# Fitting an antibody to the surface of RsfS

How do you grip a protein surface where greasy side chains lie among charged ones? Covering the nonpolar groups pays, but any polar group buried along the way needs a partner. That is the problem posed by our target, the ribosomal silencing factor RsfS from Alphaproteobacteria.

Here is the target: MKNQNKIRELGNKERAIDIKDLVLSCLDRDKAEDVTLIDLEGKADFAHFMVVASGRSTRHVNSLAEKILADIKNEGFGGVGVEGMKEGNWVLIDALDVVIHIFIPEVRENYNIEKMWNFTLPVERTEA

And here is the starting antibody Fv: VH: QVQLQQSGAEVKKPGSSVKVSCKASGGGISNLIISWVRQAPGQGLEWMGGIIRIYRYANYAQKFQGRVTITADESTSTAYMELSSLRSEDTAVYYCAQLDLRYFPLDYWGKGTLVTVSS VL: SYVLTQPPSASGTPGQRVAISCSGSNSNIGSNGAHWYQQLPGAAPKLLIYSNNNRPSGVPDRFSGSNSGTSASLAISRLQSEDEADYYCAALDDSLRSFVFGGGTKVTVL

Modelled complex:
């Protein structure tokens, strides 16, 4: 059964992979720490991938976020939202197909971000 | 601290729709997930659904699937719950509440919005 | 019907201890723990206990929570007249992808 209650439309998996690879490359280049990639296939349907990373300070977290936003814009991927840059403790970037969470480590330890999957319906395979 | 301010009471006829608002202030990213819970007179609490605000991604309790729509307007930090095809048994107080991301309780609640469905 | 099961009522006299049970499953209380809410007449629910046994700031220490497996319990020690309220257990349910409540327990102070 398809998820009938979602309010967003995702691009195909190939586009998502391009965005994910761009984000991972940016995080590596700019020395993000503890980078985790989560393929959401079979787990959730709000995105194709979730990327979680840590920055060493609020300045570093904000710098990582700014560079990801710039790289996404430069590659022509649209529809990007961002939250949390004012404080820099936890920044969320919504690139539709890929969602990115960047934390300082202390905040990351306090939040169970993986449990957000509990707000999605089960992902069902569309080809049988 | 998060504060959730809900729109005022409404009286509706059967078959119509109602849209209740919930404006969040304070808390920043901690109010990322807003849930809607209703309580009919003399009855218990019933979770209707929730939204991950920045993703604009909503999930609904099976009972309400097809009749409820939850949305968010990030420019005003406001979530909305719209319930369609109203019946008299939809008369209830409708609460919004924040779902905390550490241990996942509904830790901050609005004061509720009474919706009365009568002919 | 409610996913979590609570007794519909409980009572005690001032100074006594009252306990409220809540039965769930592995997909809710067993995986995610239980939360408890107090609802005074005419008011919104208030978080009383979260993640089985944690008290938010401002909740008196005579309220305590515990769990065993897929069940949880709220205890009110040194019962006071202002404790007369409805009490709900709740949990995130992984299988239903939803937040679930018990049917509520009306506590009466005799």
């Amino acid at each position: 059964m398809k998820n009938q209650n979602k309010i967003r439309e995702l691009g195909n998996k190939e586009r998502a992979i391009d965005i994910k690879d761009l984000v991972l490359s940016c995080l590596d280049r700019d020395k993000a720490e503890d980078v985790t990639l989560i393929d959401l296939e079979g787990k959730a349907d709000f995105a194709h991938f979730m990327v979680v990373a840590s920055g060493r300070s609020t300045r570093h977290v904000n710098s990582l976020a700014e560079k990801i936003l710039a790289d996404i814009k430069n590659e022509g991927f649209g529809g990007v939202g961002v939250e949390g840059m004012k404080e820099g403790n936890w920044v969320l970037i919504d690139a539709l197909d890929v969602v990115i969470h960047i934390f300082i480590p202390e905040v990351r330890e306090n939040y169970n971000i993986e449990k957000m999957w509990n707000f999605t319906l089960p992902v069902e395979r569309t080809e049988a | 601290q998060v504060q959730l301010q809900q729109s005022g009471a409404e009286v509706k006829k059967p078959g119509s729709s109602v849209k209740v608002s919930c404006k969040a202030s304070g808390g920043g990213i901690s109010n990322l997930i807003i849930s809607w819970v209703r309580q009919a007179p003399g009855q218990g609490l019933e979770w209707m659904g929730g939204i991950i605000r920045i993703y604009r991604y909503a999930n609904y309790a099976q009972k309400f699937q097809g009749r409820v729509t939850i949305t968010a307007d990030e420019s005003t930090s406001t979530a909305y719950m719209e319930l369609s095809s109203l019946r008299s048994e939809d008369t209830a107080v409708y609460y919004c509440a924040q779902l905390d991301l550490r241990y996942f309780p509904l830790d901050y609640w609005g004061k509720g919005t009474l919706v009365t469905v009568s002919s | 019907s409610y996913v979590l099961t609570q007794p519909p009522s409980a009572s005690g006299t001032p100074g006594q201890r009252v306990a409220i049970s809540c039965s769930g499953s592995n997909s809710n209380i067993g995986s995610n723990g239980a939360h408890w809410y107090q609802q005074l007449p005419g008011a919104a629910p208030k978080l009383l206990i979260y993640s089985n046994n944690n008290r938010p700031s401002g909740v008196p220490d005579r309220f305590s929570g515990s769990n065993s497996g897929t069940s949880a319990s709220l205890a009110i020690s040194r019962l006071q007249s202002e404790d007369e309220a409805d009490y709900y257990c709740a949990a995130l349910d992984d299988s239903l992808r939803s937040f679930v409540f018990g049917g509520g327990t009306k506590v009466t102070v005799l």

None of these binders has been made or tested, so every structure and binding effect is a prediction. H: and L: mark heavy- and light-chain residues, numbered sequentially along each chain, and target residues have no prefix. We compare each design with the parent, the best design so far.

## The heavy-chain loops

With H:Ile52→Asn/H:Phe104→Ile, the binder is predicted to hold the target far less firmly. In the parent, H:Ile52 of CDR-H2 rests against Met116, while the H:Phe104 ring of CDR-H3 meets Asn112, Lys115 and Phe119. The variant has no reliably modelled pose. Both mutations give up nonpolar surface, which may be the cost, but we cannot separate them.

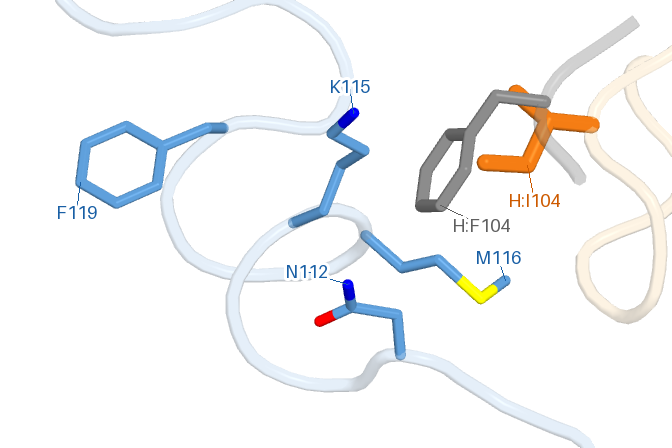
H:Phe104→Ile near Asn112, Lys115, Met116 and Phe119, with the old side chain gray, the new one orange and the target blue. The close-ups each come from a single predicted structure, whose polar contacts are dashed; the text goes by what most predictions agree on, which may be fewer bonds.

The H:Ile29→Leu/H:Arg102→Lys variant's predicted affinity rises above the parent's. In CDR-H1, leucine keeps isoleucine's contacts with Trp90 and Leu92 and also reaches Glu83. In CDR-H3, lysine stays against Asn110 and Tyr111 and adds a hydrogen bond to the Glu109 backbone. Either conservative change could be refining the fit, and both go forward.

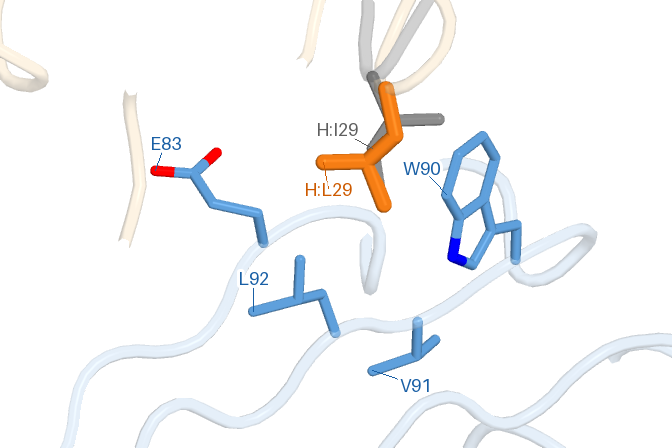
H:Ile29→Leu beside Glu83, Trp90, Val91 and Leu92.

Next comes H:Ser30→Met/H:Tyr57→Ile, computed to be a looser binder than the parent. Position 30 only grazes the target with either side chain. H:Tyr57, though, lies against Asp45 and Phe46 and hydrogen-bonds to the aspartate. Isoleucine has no hydroxyl and keeps only Phe46, while nearby H:Tyr55 loses its backbone hydrogen bond to Arg8. These losses plausibly explain the decline, and the parent stays.

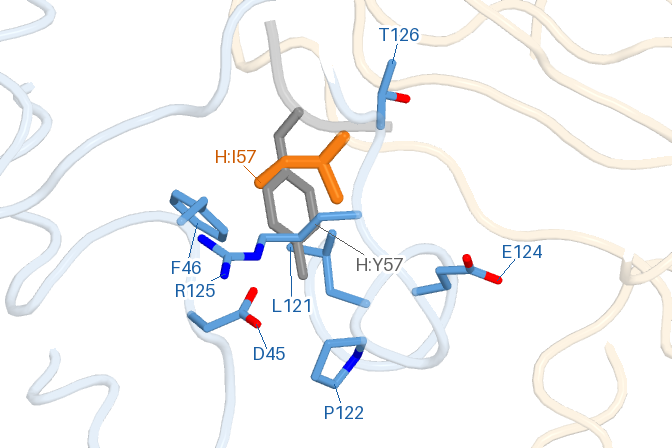
H:Tyr57→Ile with Asp45, Phe46 and nearby residues of the target's tail.

## CDR-H2 and CDR-H3 across the site

With H:Tyr55→Val/H:Leu101→Trp, the modelled grip is much weaker. H:Tyr55 touches Arg8, Phe46, Leu92, Val99 and Met116 and hydrogen-bonds to Arg8 and His101. The short valine reaches just Phe46 and Trp117. Tryptophan keeps H:Leu101's contacts with Trp90 and Tyr111, but trades a backbone-to-backbone bond with Asn112 for a bond to Tyr111. The pose moves, and H:Tyr57 leaves Asp45. Too little bulk in one place and too much in another may both contribute.

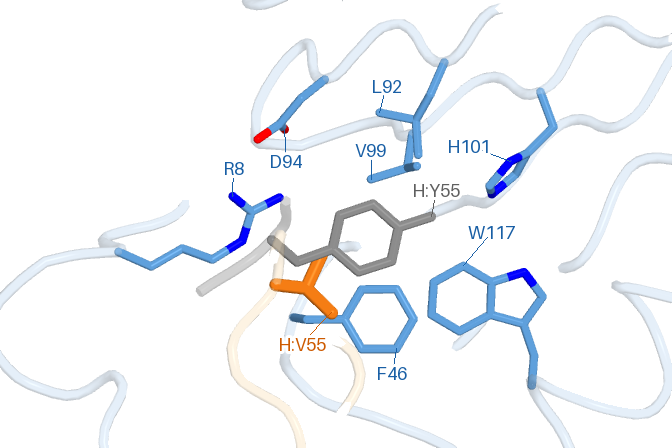
H:Tyr55→Val among Arg8, Phe46, Leu92, Val99, His101 and Trp117.

For H:Gly50→Ala/H:Tyr55→Leu, predicted affinity climbs above the parent's. Position 50 makes no steady contact before or after. H:Leu55 gives up the His101 bond, Leu92 and Met116, yet keeps Arg8, Phe46, Val99 and the backbone bond to Arg8, and adds Asp94. H:Tyr57 now touches Arg8 too. So the ring is dispensable, and leucine seems long enough where valine may not be, although the alanine could share the credit. This becomes the parent.

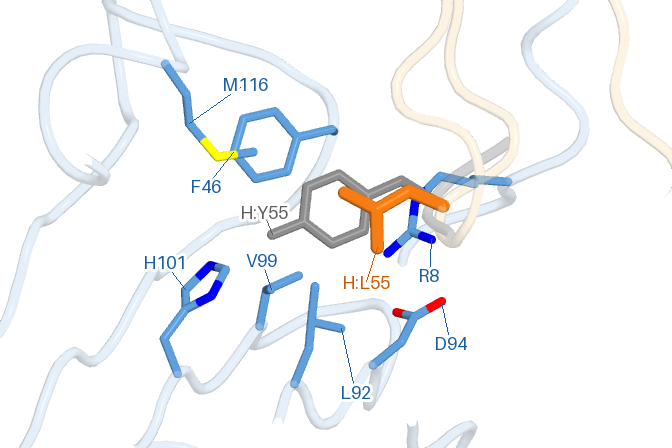
H:Tyr55→Leu among Arg8, Phe46, Leu92, Asp94, Val99 and His101.

Now take H:Leu101→Val/H:Phe104→Tyr, which is expected to bind more loosely than the parent. Valine still meets Trp90 and Tyr111 but, like tryptophan, loses the backbone pairing with Asn112. At 104, the ring had rested against Asn112, Lys115 and Met116. Tyrosine keeps Lys115 and hydrogen-bonds to the backbones of the other two, in a shifted pose. The new bonds apparently do not repay the lost fit.

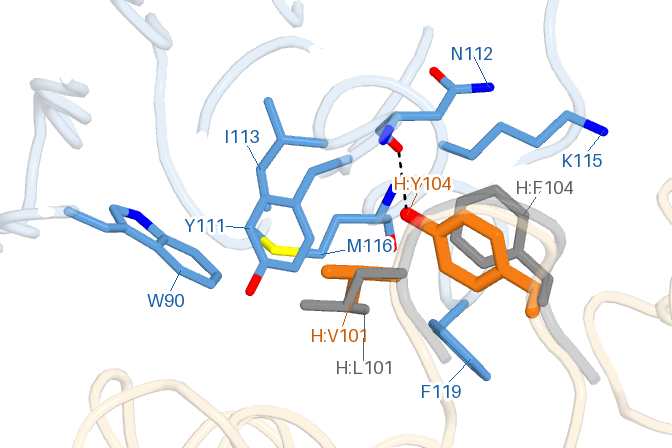
H:Leu101→Val/H:Phe104→Tyr beside Trp90, Tyr111, Asn112, Lys115 and Met116.

With H:Asn59→Ser/H:Lys102→Tyr, the computed hold on the target is far weaker. H:Asn59 in CDR-H2 bonds to the Phe119 backbone and touches Thr120, whereas the shorter serine only brushes them. Tyrosine abandons the lysine's contacts with Glu109 and Asn110 and merely skims Asn89. The binder shifts, and H:Leu55 loses Arg8. Removing two polar anchors at once is a likely cause.

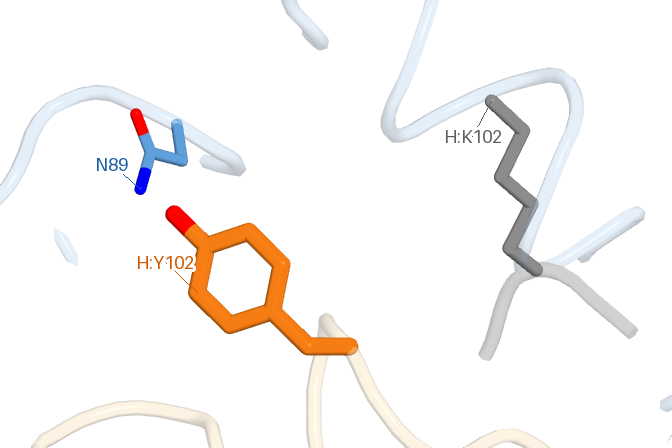
H:Lys102→Tyr near Asn89, with the parent laid onto the new pose.

The H:Leu55→Glu/H:Tyr57→Leu variant's predicted affinity sinks far below the parent's. Both positions lose Arg8 and Phe46, and the Asp45 hydrogen bond goes too. In the altered pose, glutamate lies by Leu92 and Trp117, and leucine by Trp117 and Leu121. A carboxylate probably suits the old leucine site poorly, since its neighbors include Phe46, Val99 and the acidic Asp94.

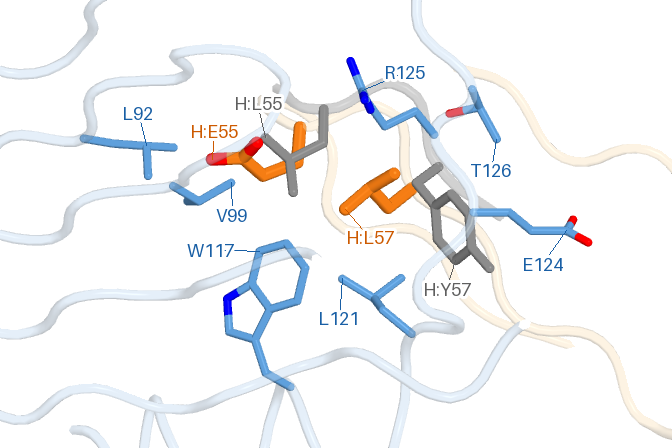
H:Leu55→Glu/H:Tyr57→Leu with Leu92, Val99, Trp117 and Leu121.

## CDR-L3 and the rim

Here is a single mutation, L:Asp93→Thr, and the result is a tighter predicted binder. Neither side chain makes steady contact with the target. Elsewhere, H:Ile52 gains Phe46 and H:Lys102 gains Tyr111, but L:Asn32 loses its hydrogen bond to Lys115 and L:Arg97 approaches the like-charged Arg125. The contacts offer no clear explanation. We carry the threonine forward.

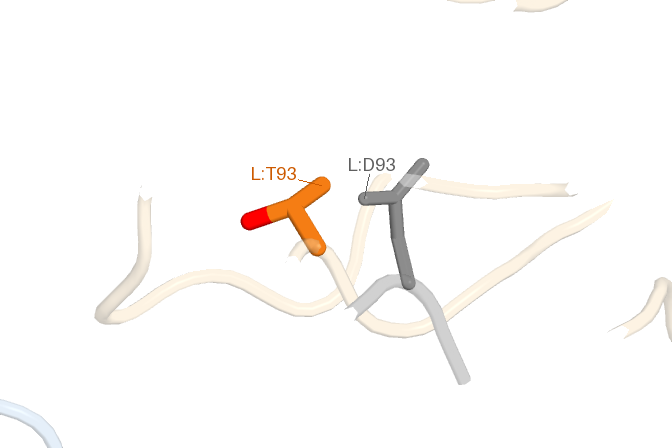
L:Asp93→Thr, with no target residue close enough to be drawn.

With H:Arg56→Asn/L:Ser98→Ala, the binder is predicted to hold on more firmly. The arginine has no steady partner, while asparagine touches Asn5 and hydrogen-bonds to it. Light-chain position 98 makes no steady contact either way. As the pose adjusts, H:Ile33 and H:Ile52 gain Trp117, and H:Leu99 moves from Phe119 to Met116. The new bond and this repacking may both help, and the pair joins the parent.

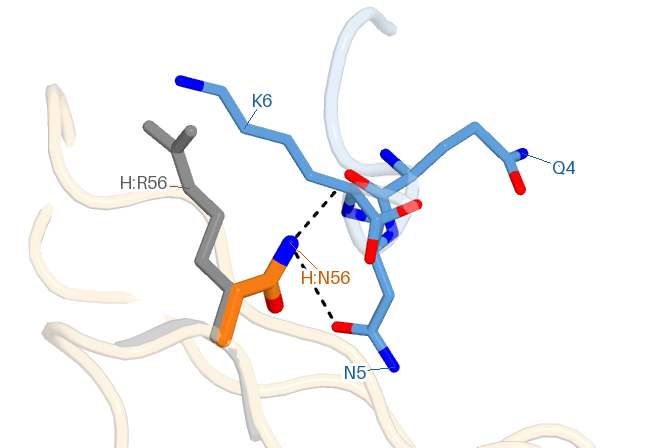
H:Arg56→Asn beside Gln4, Asn5 and Lys6.

## The nonpolar center

The H:Leu32→Asn variant's computed affinity falls far below the parent's. This CDR-H1 leucine sits against Leu92 on a target strand. Asparagine is similar in size but polar, and makes no steady contact. The pose shifts, pulling H:Ile33 off Trp117 and H:Ile52 off Phe46. One modest hydrophobic contact seems to support several others.

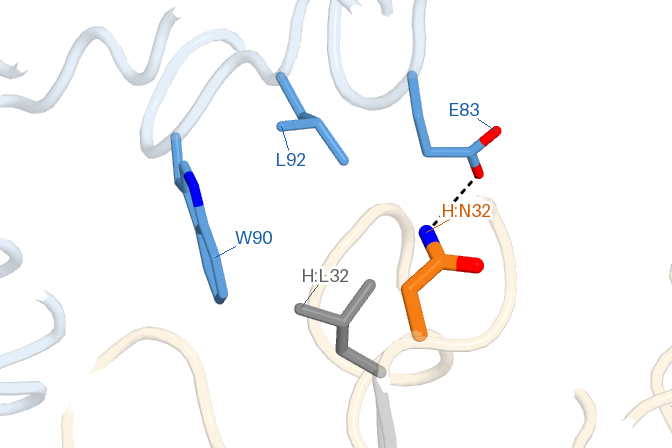
H:Leu32→Asn near Glu83, Trp90 and Leu92.

We turn to H:Ile52→Pro, modelled as a much looser binder. The parent's isoleucine touches both Phe46 and Trp117, and with proline no dependable pose emerges. Proline has less reach and constrains the backbone. Together with the earlier asparagine, this suggests a need for an extended nonpolar side chain here.

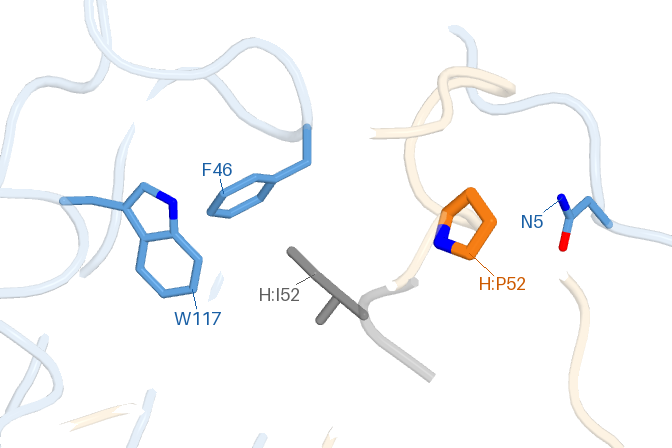
H:Ile52→Pro near Asn5, Phe46 and Trp117, with the variant laid onto the earlier design's pose.

With H:Leu99→Trp/L:Asp94→Asn, the expected grip is far weaker. In the parent, H:Leu99 of CDR-H3 meets Met116, and L:Asp94 lies against Phe119 and Pro122. The variant cannot be placed with confidence. The large indole may crowd the interface, though the lost charge could matter as well.

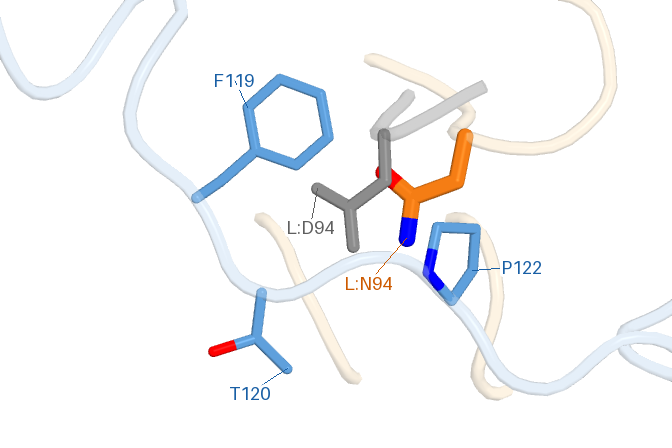
L:Asp94→Asn near Phe119, Thr120 and Pro122, with the variant laid onto the earlier design's pose.

For H:Leu99→Phe alone, predicted affinity also drops far below the parent's, again without a trustworthy pose. Phenylalanine is hydrophobic like leucine, so shape is the likelier problem. There may be no room for a rigid ring beside Met116, which would fit the tryptophan result too.

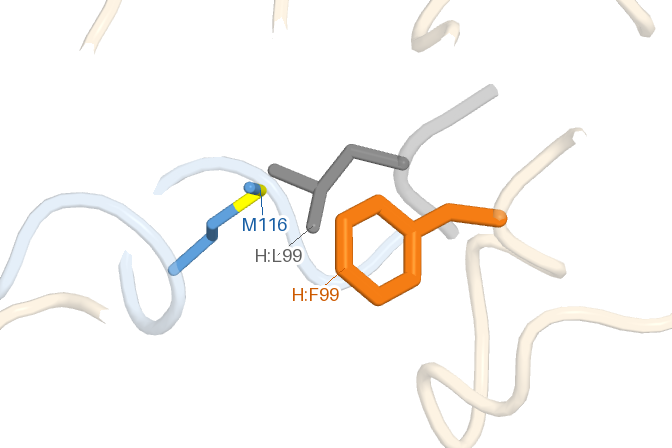
H:Leu99→Phe beside Met116.

## The interface as a whole

The best design carries H:Ile29→Leu/H:Gly50→Ala/H:Tyr55→Leu/H:Arg56→Asn/H:Arg102→Lys/L:Asp93→Thr/L:Ser98→Ala. It is predicted to bind far better than the start, with a confidently modelled interface.

Here is its sequence: VH: QVQLQQSGAEVKKPGSSVKVSCKASGGGLSNLIISWVRQAPGQGLEWMGAIIRILNYANYAQKFQGRVTITADESTSTAYMELSSLRSEDTAVYYCAQLDLKYFPLDYWGKGTLVTVSS VL: SYVLTQPPSASGTPGQRVAISCSGSNSNIGSNGAHWYQQLPGAAPKLLIYSNNNRPSGVPDRFSGSNSGTSASLAISRLQSEDEADYYCAALTDSLRAFVFGGGTKVTVL

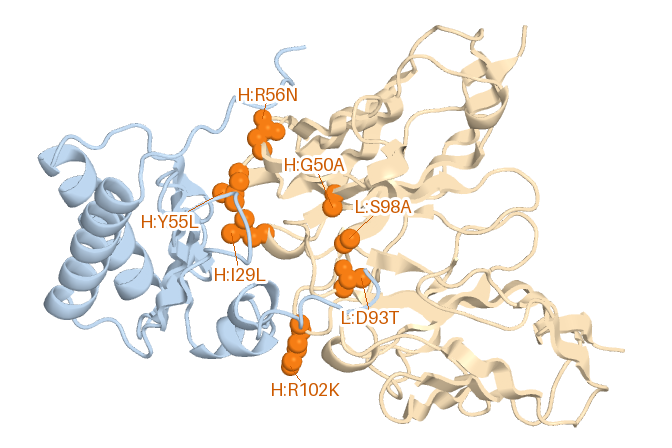
The final complex, with the target pale blue, the binder pale orange and the side chains that differ from the start as orange spheres.

So what does RsfS want? The predictions favor a center of branched aliphatic side chains: H:Leu32 against Leu92, H:Ile52 against Phe46 and Trp117, and H:Leu99 against Met116. Single mutations support each of these. Paired mutations point, less directly, to H:Leu29 and H:Leu101 at Trp90, H:Leu55 by Phe46 and Val99, and H:Phe104 over Lys115 and Met116.

Around that center, the favored designs make well-placed hydrogen bonds: H:Tyr57 to Asp45, H:Asn56 to Asn5, H:Lys102 to the Glu109 backbone, and backbone bonds from H:Leu55 to Arg8 and H:Leu101 to Asn112. The predictions argue against a polar amide at heavy-chain position 32, proline at 52 and aromatic rings at 99, and more tentatively against an acid at 55 or losing the tyrosine at 57.